# Side-chain swaps in an antibody Fv against a DUF1330 protein

The surface covered by the binder was a helical stretch and the neighbouring strands of a DUF1330 domain-containing protein from Betaproteobacteria. All structures and binding outcomes here came from computational prediction, and none was measured in an assay.

Target: MSVKIIGLIRLKDPAAFETYRSQVGATVERYRGSIVARGAVDKTWWNELPCAPFEAYVELSFPSAEDADRWATSPEYQALVPVRTAAMDLMLFRVVG

Starting Fv: VH: EVKLLESGPGLVQPSQTLSLTCTVSGFSLTQYDVSWVRQPPGKGLEWIAAIIFFGSTLYNSALKSRLSINRDTSKSQVFLKMNSLQTEDTAIYFCTRDDDGGGFDYWGPGTMVTVSS VL: DIQMTQSPPSLSASLGDKVTITCQASQDIKNVLAWYQQKPGKAPRQLIRYASKLELGTPSRFSGSGSGRDFSFSISNVASEDIASYYCLQGLKGSTFGAGTKLEIK

Backbone model:
Amino acid sequence: MSVKIIGLIRLKDPAAFETYRSQVGATVERYRGSIVARGAVDKTWWNELPCAPFEAYVELSFPSAEDADRWATSPEYQALVPVRTAAMDLMLFRVVG
Amino acid sequence: EVKLLESGPGLVQPSQTLSLTCTVSGFSLTQYDVSWVRQPPGKGLEWIAAIIFFGSTLYNSALKSRLSINRDTSKSQVFLKMNSLQTEDTAIYFCTRDDDGGGFDYWGPGTMVTVSS
Amino acid sequence: DIQMTQSPPSLSASLGDKVTITCQASQDIKNVLAWYQQKPGKAPRQLIRYASKLELGTPSRFSGSGSGRDFSFSISNVASEDIASYYCLQGLKGSTFGAGTKLEIK
Repeated sequence: MSVKIIGLIRLKDPAAFETYRSQVGATVERYRGSIVARGAVDKTWWNELPCAPFEAYVELSFPSAEDADRWATSPEYQALVPVRTAAMDLMLFRVVG
Repeated sequence: EVKLLESGPGLVQPSQTLSLTCTVSGFSLTQYDVSWVRQPPGKGLEWIAAIIFFGSTLYNSALKSRLSINRDTSKSQVFLKMNSLQTEDTAIYFCTRDDDGGGFDYWGPGTMVTVSS
Repeated sequence: DIQMTQSPPSLSASLGDKVTITCQASQDIKNVLAWYQQKPGKAPRQLIRYASKLELGTPSRFSGSGSGRDFSFSISNVASEDIASYYCLQGLKGSTFGAGTKLEIK
């Protein structure tokens, strides 16, 4: 059963973001996933969670929860965490549906 | 079908400001980055600026002080301004779509800008 | 900033030859390197992404290899339609093109 991963992004450094993004796609594909959607936050009607503002959204798809877990904990993806941390504040979570 | 099309003034005088427009179709500016790349006659390609899908901007460090890039996502347009033009800024200016760092996968045909007195 | 040193600046080849173009990065760019073909009067066309992955529609006689700082691009069995300038692009930190290689057929 395929699963979705949602990322909510507050940008810190555009150059670091480019560096992160130039490499992350390959790690996702390595573990059978794909980047299926992204977008800019255009309007916020309500923010009733104690959530810092974010400005972008990304959505990944994996064939299974196990594939997504292997990607998230993989050496390939984990090697990108330092540049990710320089680039953005990120909330990344898996959704079953 | 993905398309990009540049438009600009053609001829501009030194010290003036260049204003270029890239009109895109077949994709949303809120989902893809757009870059500007220029090529002086008989010379190589030079990346100059990008606008990221959520609106942040990046500039070639050598040109940064003279550049600004912005967009109107509802009109599918990206705008480039370059101040204080010199004859060395004479080039074909291309807009291109950035595919997540894998390269520039779609290009406009380019627009020639000549900076001359 | 990352510099890309591309060589040779020009090549002359016979039909059917194998030719190789190189790019060297001033620092480690992993595999984040693309190759472009530009025919006179046209916009560039991307041939290769991530050093070795052919774009859809790129003939199999084109190939790329390398990682880190040293990258190669080869054309096997050069054909007349391959007359063009070729450029590498690093996309890891900003974007930097190599100076280009002009390929001519003797």

Numbering runs sequentially along each chain, without an antibody numbering scheme. Binder residues are labelled VH or VL, and unlabelled residues belong to the target. Each candidate was built on the current lead, the best design up to that point, and compared with it.

## The heavy-chain loops and the light-chain flank

For VH F54Y + VH D99N, tighter binding was computed, and this candidate became the current lead. In CDR-H2, VH Phe54 had rested against Leu11, Phe17, Ala40 and Ala56, of which tyrosine kept only Leu11 and Phe17. VH 99 had no lasting contact as either residue. Elsewhere, VL Arg49 gained a salt bridge to Glu29 and VL Tyr50 met Gly25 and Ala26, so the benefit may have come from a shifted fit.

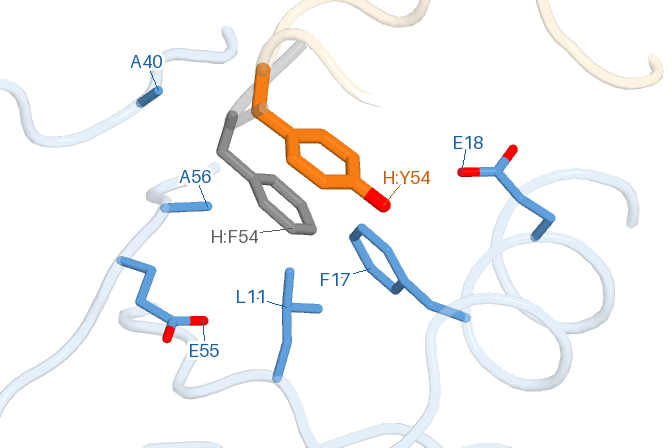
VH F54Y near Leu11, Phe17, Ala40 and Ala56, with the old side chain gray, the new one orange and target residues blue. These views use one predicted model apiece and draw its polar contacts as dashes; a bond that most other predictions lack is treated as absent in the text.

With VL Y50T + VL L92Y, the predicted hold was looser than the current lead's. In CDR-L2, VL Tyr50 had lain across Gly25, Ala26 and Glu29, whereas threonine only grazed Ala26. VL Tyr92, in CDR-L3, kept contact with Gln23 and added Thr19, leaving the lost ring as the likelier cost.

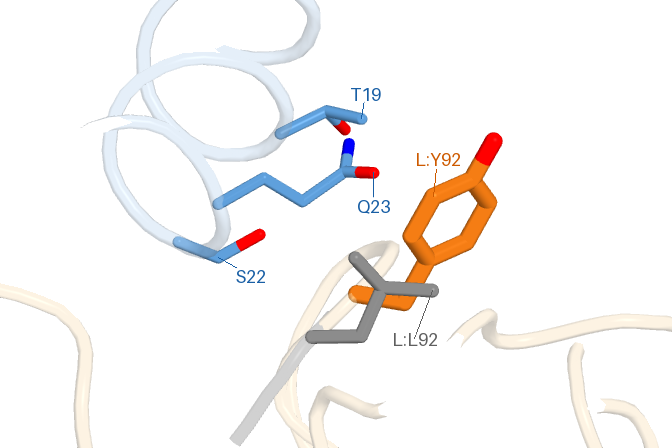
VL L92Y with Thr19, Ser22 and Gln23.

Under VH F53N + VH D100L, the modelled interaction was strongly disfavoured. VH Phe53 had covered Arg21, Arg38, Gly39 and Ala56, but asparagine made only glancing contact. In CDR-H3, leucine touched Arg38 but gave up the salt bridge from VH Asp100 to Arg21. Either loss could have mattered.

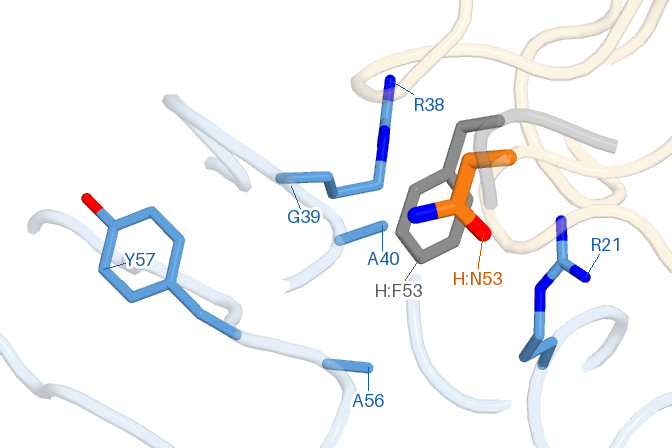
VH F53N near Arg21, Arg38, Gly39 and Ala56.

For VH D33G + VH D100H, predicted binding was severely impaired. VH Asp33, in CDR-H1, and VH Asp100 had both formed salt bridges with Arg21. Glycine made no steady contact, and the histidine's hydrogen bond to Arg21 was probably a poor substitute for charge pairing.

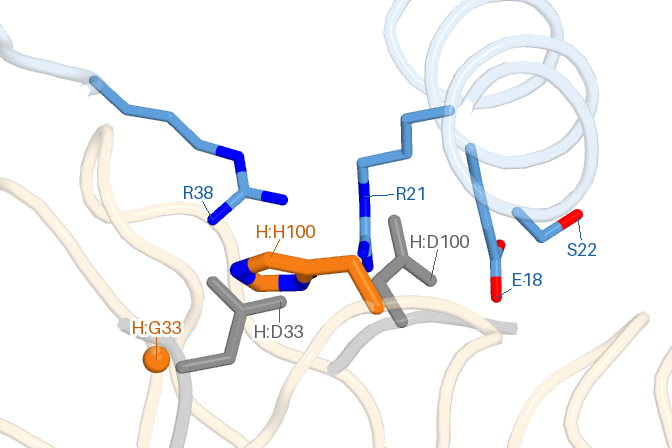
VH D33G + VH D100H with Glu18, Arg21, Ser22 and Arg38.

The calculation for VH Y54L + VL K30Q gave weaker binding. VH Leu54 reached Ala40 and Ala56 but lost Leu11, while VL 30, in CDR-L1, merely brushed Gln23 before and after. This suggested that a ring suited the Leu11 and Phe17 patch better than a branched chain.

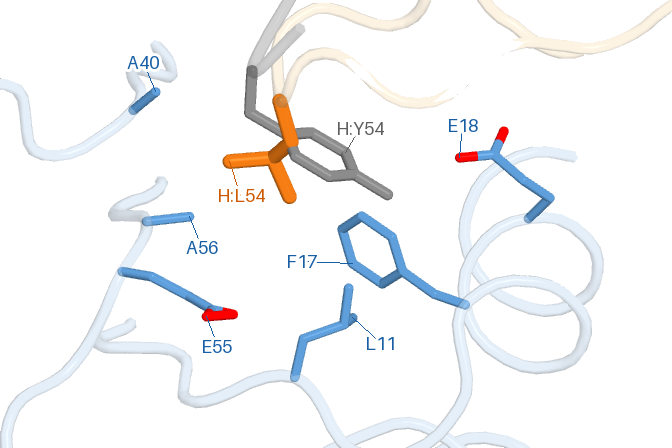
VH Y54L near Leu11, Phe17, Ala40 and Ala56.

Against the current lead, VH F53E + VL K30Y had a looser computed hold. VH Glu53 formed salt bridges with Arg21 and Arg38 but left Gly39 and Ala56, and VL Tyr30 settled against Gln23. The new charge pairs may not have repaid the cost of stripping water from a carboxylate and losing the ring.

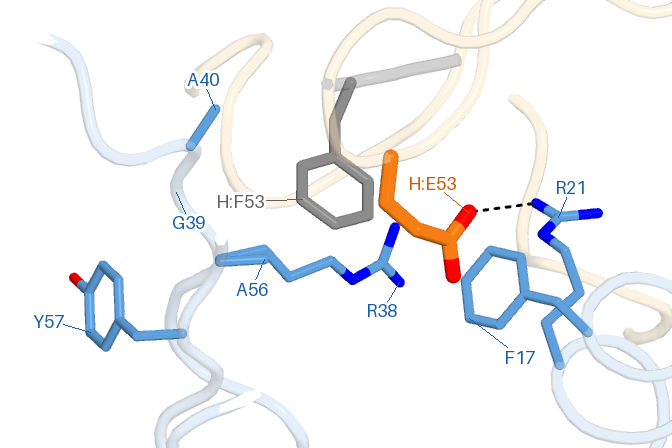
VH F53E with Phe17, Arg21, Arg38, Gly39 and Ala56.

With VL V32I + VL Y50D, the interaction was predicted to be heavily disfavoured. VL Ile32 added Gln23 to the valine's contact with Ser22, but VL Asp50 lost all steady contact with the helix. Removing the ring and placing an acid near Glu29 were both plausible penalties.

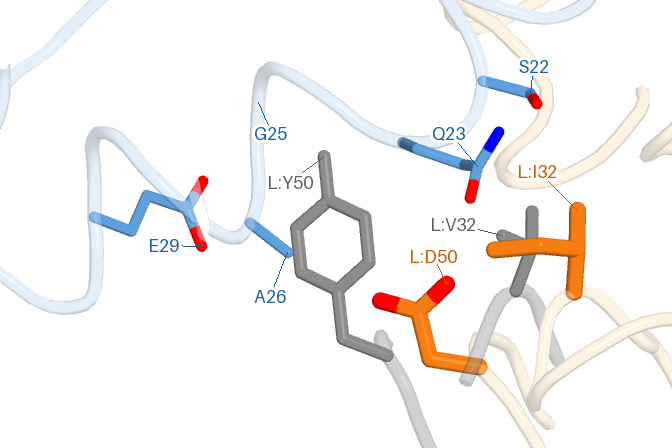
VL V32I + VL Y50D with Ser22, Gln23, Gly25, Ala26 and Glu29.

## The two arginines and the helix beside them

In the model, VH F53L + VL K30R impaired binding. VL Arg30 gained a hydrogen bond to Gln23, but VH Leu53 only skimmed the surface that phenylalanine had covered. Hydrophobicity alone seemed insufficient there, perhaps because a flat ring fits better against arginines and glycine.

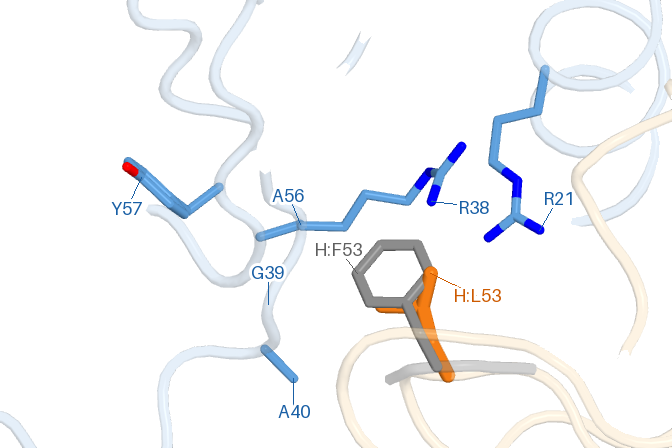
VH F53L near Arg21, Arg38, Gly39 and Ala40.

For VH Q31D, computed binding was essentially unaltered, and the current lead stayed. Aspartate kept this CDR-H1 position's backbone hydrogen bond to Arg38 and added a salt bridge to it, along with contact to Ala37. The extra contacts brought no evident benefit, possibly because water competes well at this site.

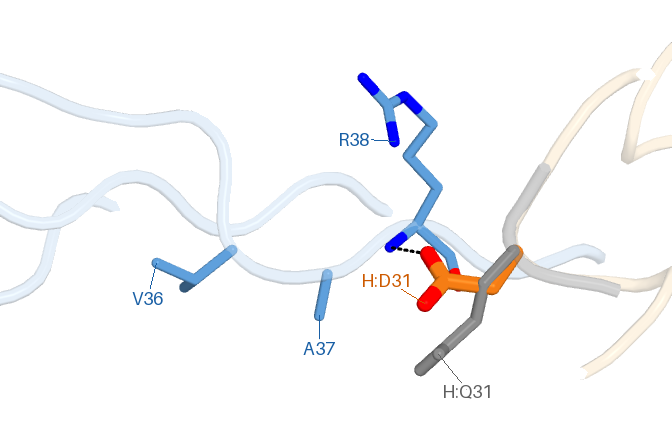
VH Q31D with Val36, Ala37 and Arg38.

Relative to the current lead, VH L58F + VL G91Q had a firmer predicted hold, and both swaps were carried forward. VH Leu58 had touched only Glu18, while phenylalanine also covered Pro14 and Ala15. VL 91 grazed Ser22 either way. The broader nonpolar contact was the likelier cause, though neither swap was tested alone.

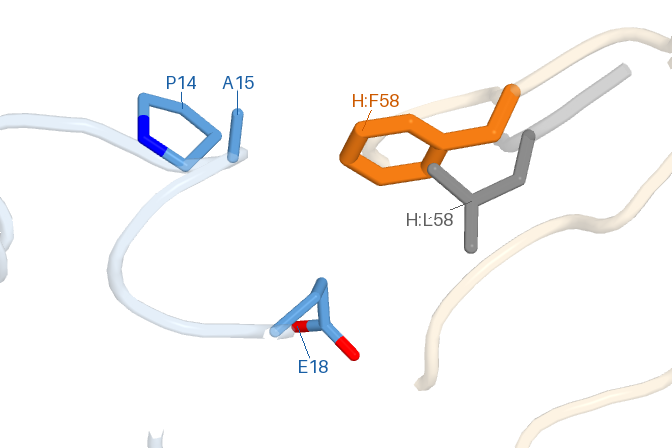
VH L58F with Pro14, Ala15 and Glu18.

Under VH D33S + VH I52Q, the modelled interaction was disfavoured. Serine removed a like-charge approach to Glu18, but also the salt bridge to Arg21. VH Gln52 stayed against Glu18 and hydrogen-bonded to Arg21, which apparently did not make up for the lost charge.

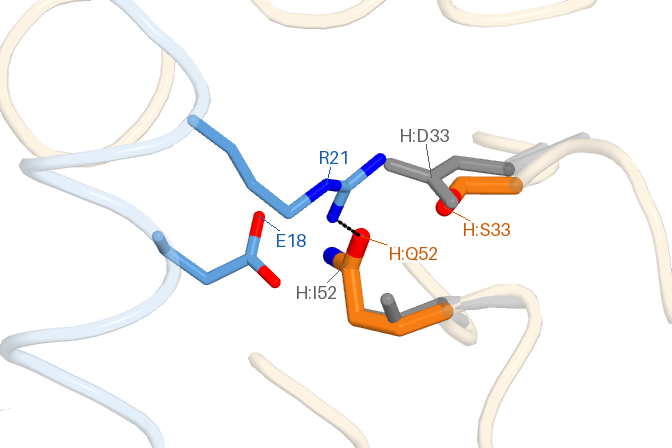
VH D33S + VH I52Q with Glu18 and Arg21.

With VH F53Y alone, predicted binding was impaired. Tyrosine retained Arg21, Arg38 and Gly39 but lost Ala56, and the adjacent VH Tyr54 came away from Glu18. The site seemed to have little room for an added hydroxyl.

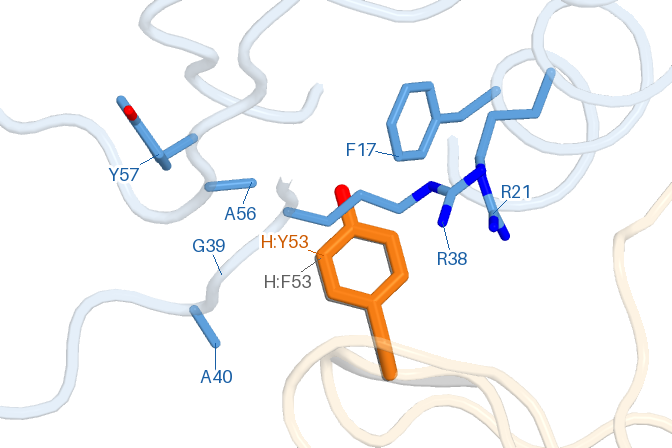
VH F53Y near Arg21, Arg38, Gly39 and Ala56.

## CDR-H3 and the surrounding loops

The calculation for VH G102K gave tighter binding, making this candidate the current lead. Glycine had made no steady contact, whereas lysine reached Glu29 and formed a salt bridge. VH Asp100 also gained contact with Ile35 and a salt bridge to Arg38, and moved away from the like charge of Glu18. The swap probably helped both directly and by resettling the loop.

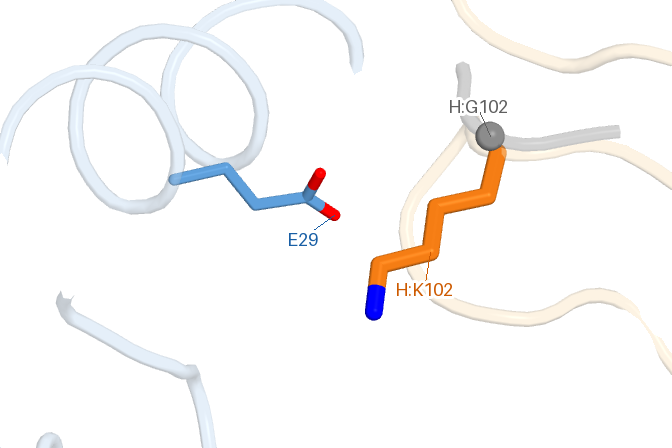
VH G102K with Glu29.

Compared with the current lead, VH Q31L had a looser modelled hold. The backbone hydrogen bond to Arg38 survived, so the contacts did not explain the drop.

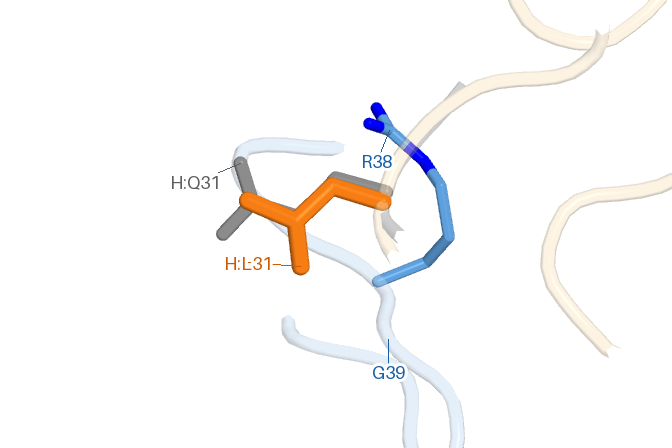
VH Q31L with Arg38 and Gly39.

With VH F53L + VL L92G, the computed interaction was strongly disfavoured. VH Leu53 kept Arg38 and Gly39 but lost Arg21, Ala40 and Ala56. VL Gly92 made backbone hydrogen bonds to Ser22 and Gln23, but lacked the side chain that had rested on Thr19 and Gln23. VH Thr30 also lost its backbone pairing with Ala40, suggesting a wider loosening.

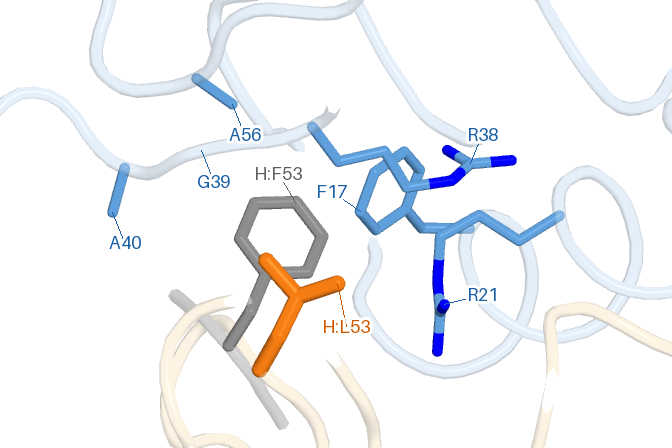
VH F53L near Arg21, Arg38, Gly39, Ala40 and Ala56.

For VH F53Y + VH F58N, predicted binding was greatly impaired. VH Tyr53 lost Ala40, and VH Asn58 abandoned Pro14, Ala15 and Glu18. The tyrosine alone had cost less on an earlier lead, which suggested that the ring at VH 58 contributed too.

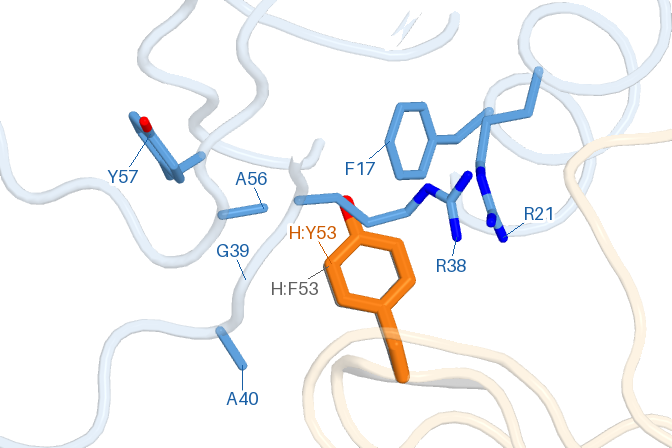
VH F53Y with Arg21, Arg38, Gly39, Ala40 and Ala56.

The model gave VH Q31D + VH Y54F weaker binding. VH Asp31 kept the backbone bond to Arg38. VH Phe54 retained Leu11 and Phe17 and added Ile9, Glu55 and Ala56, but lost the tyrosine's hydrogen bond to Glu18. Since VH Q31D had been neutral earlier, the missing hydroxyl was the likelier cause.

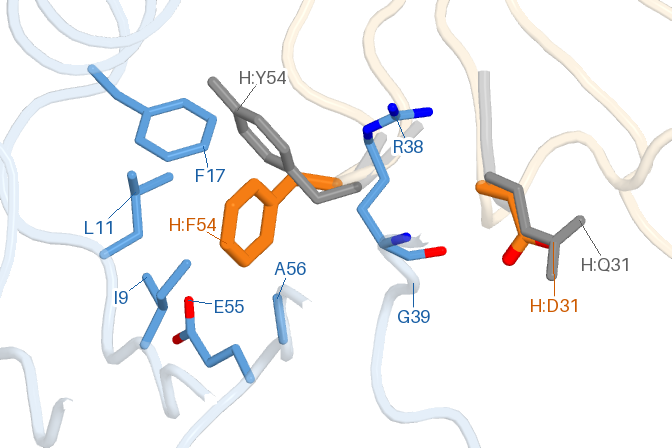
VH Q31D + VH Y54F with Ile9, Leu11, Phe17, Arg38 and Ala56.

Judged against the current lead, VH F58G + VH D100N had a looser predicted hold. Glycine left the Pro14 and Ala15 patch uncovered. VH Asn100 traded the salt bridges to Arg21 and Arg38 for a hydrogen bond to Arg21 and lost Ile35. Both changes could have contributed.

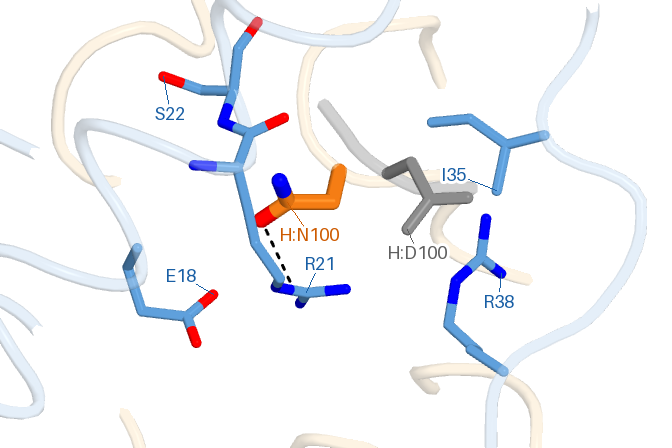
VH D100N with Glu18, Arg21, Ile35 and Arg38.

## The assembled interface

The best design carried VH F54Y + VH L58F + VH D99N + VH G102K + VL G91Q. It was predicted to bind far better than the starting Fv, with a confidently modelled interface.

Final Fv: VH: EVKLLESGPGLVQPSQTLSLTCTVSGFSLTQYDVSWVRQPPGKGLEWIAAIIFYGSTFYNSALKSRLSINRDTSKSQVFLKMNSLQTEDTAIYFCTRDNDGKGFDYWGPGTMVTVSS VL: DIQMTQSPPSLSASLGDKVTITCQASQDIKNVLAWYQQKPGKAPRQLIRYASKLELGTPSRFSGSGSGRDFSFSISNVASEDIASYYCLQQLKGSTFGAGTKLEIK

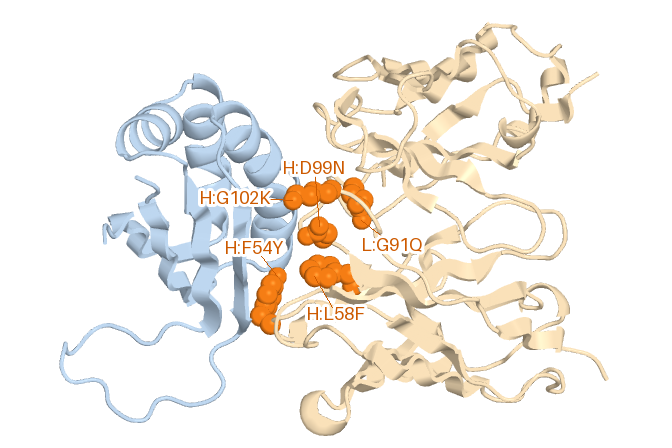
The whole final complex, with the target pale blue, the binder pale orange and side chains that differ from the start shown as orange spheres.

## What the target wanted from a binder

The predictions favoured aromatic rings at distinct sites: VH Phe53 over Arg21 and the Arg38 to Ala40 strand, VH Tyr54 against Leu11 and Phe17 with a hydrogen bond to Glu18, VH Phe58 over Pro14 and Ala15, and VL Tyr50 along Gly25, Ala26 and Glu29. VL Leu92 added nonpolar cover at Thr19 and Gln23.

They also favoured complementary charge, with VH Asp33 and VH Asp100 facing Arg21, the latter also reaching Arg38, and VH Lys102 and VL Arg49 facing Glu29. Support was most direct for VH Phe53 and VH Lys102, where swaps were tested singly; the other preferences were inferred from paired swaps or contacts.

The changes to avoid, by these predictions, were replacing VH Phe53 even with tyrosine, shrinking the other rings, neutralising either aspartate, and putting leucine at VH 31. Extra salt bridges to the arginines, from VH 31 or VH 53, brought no predicted gain in the candidates that formed them.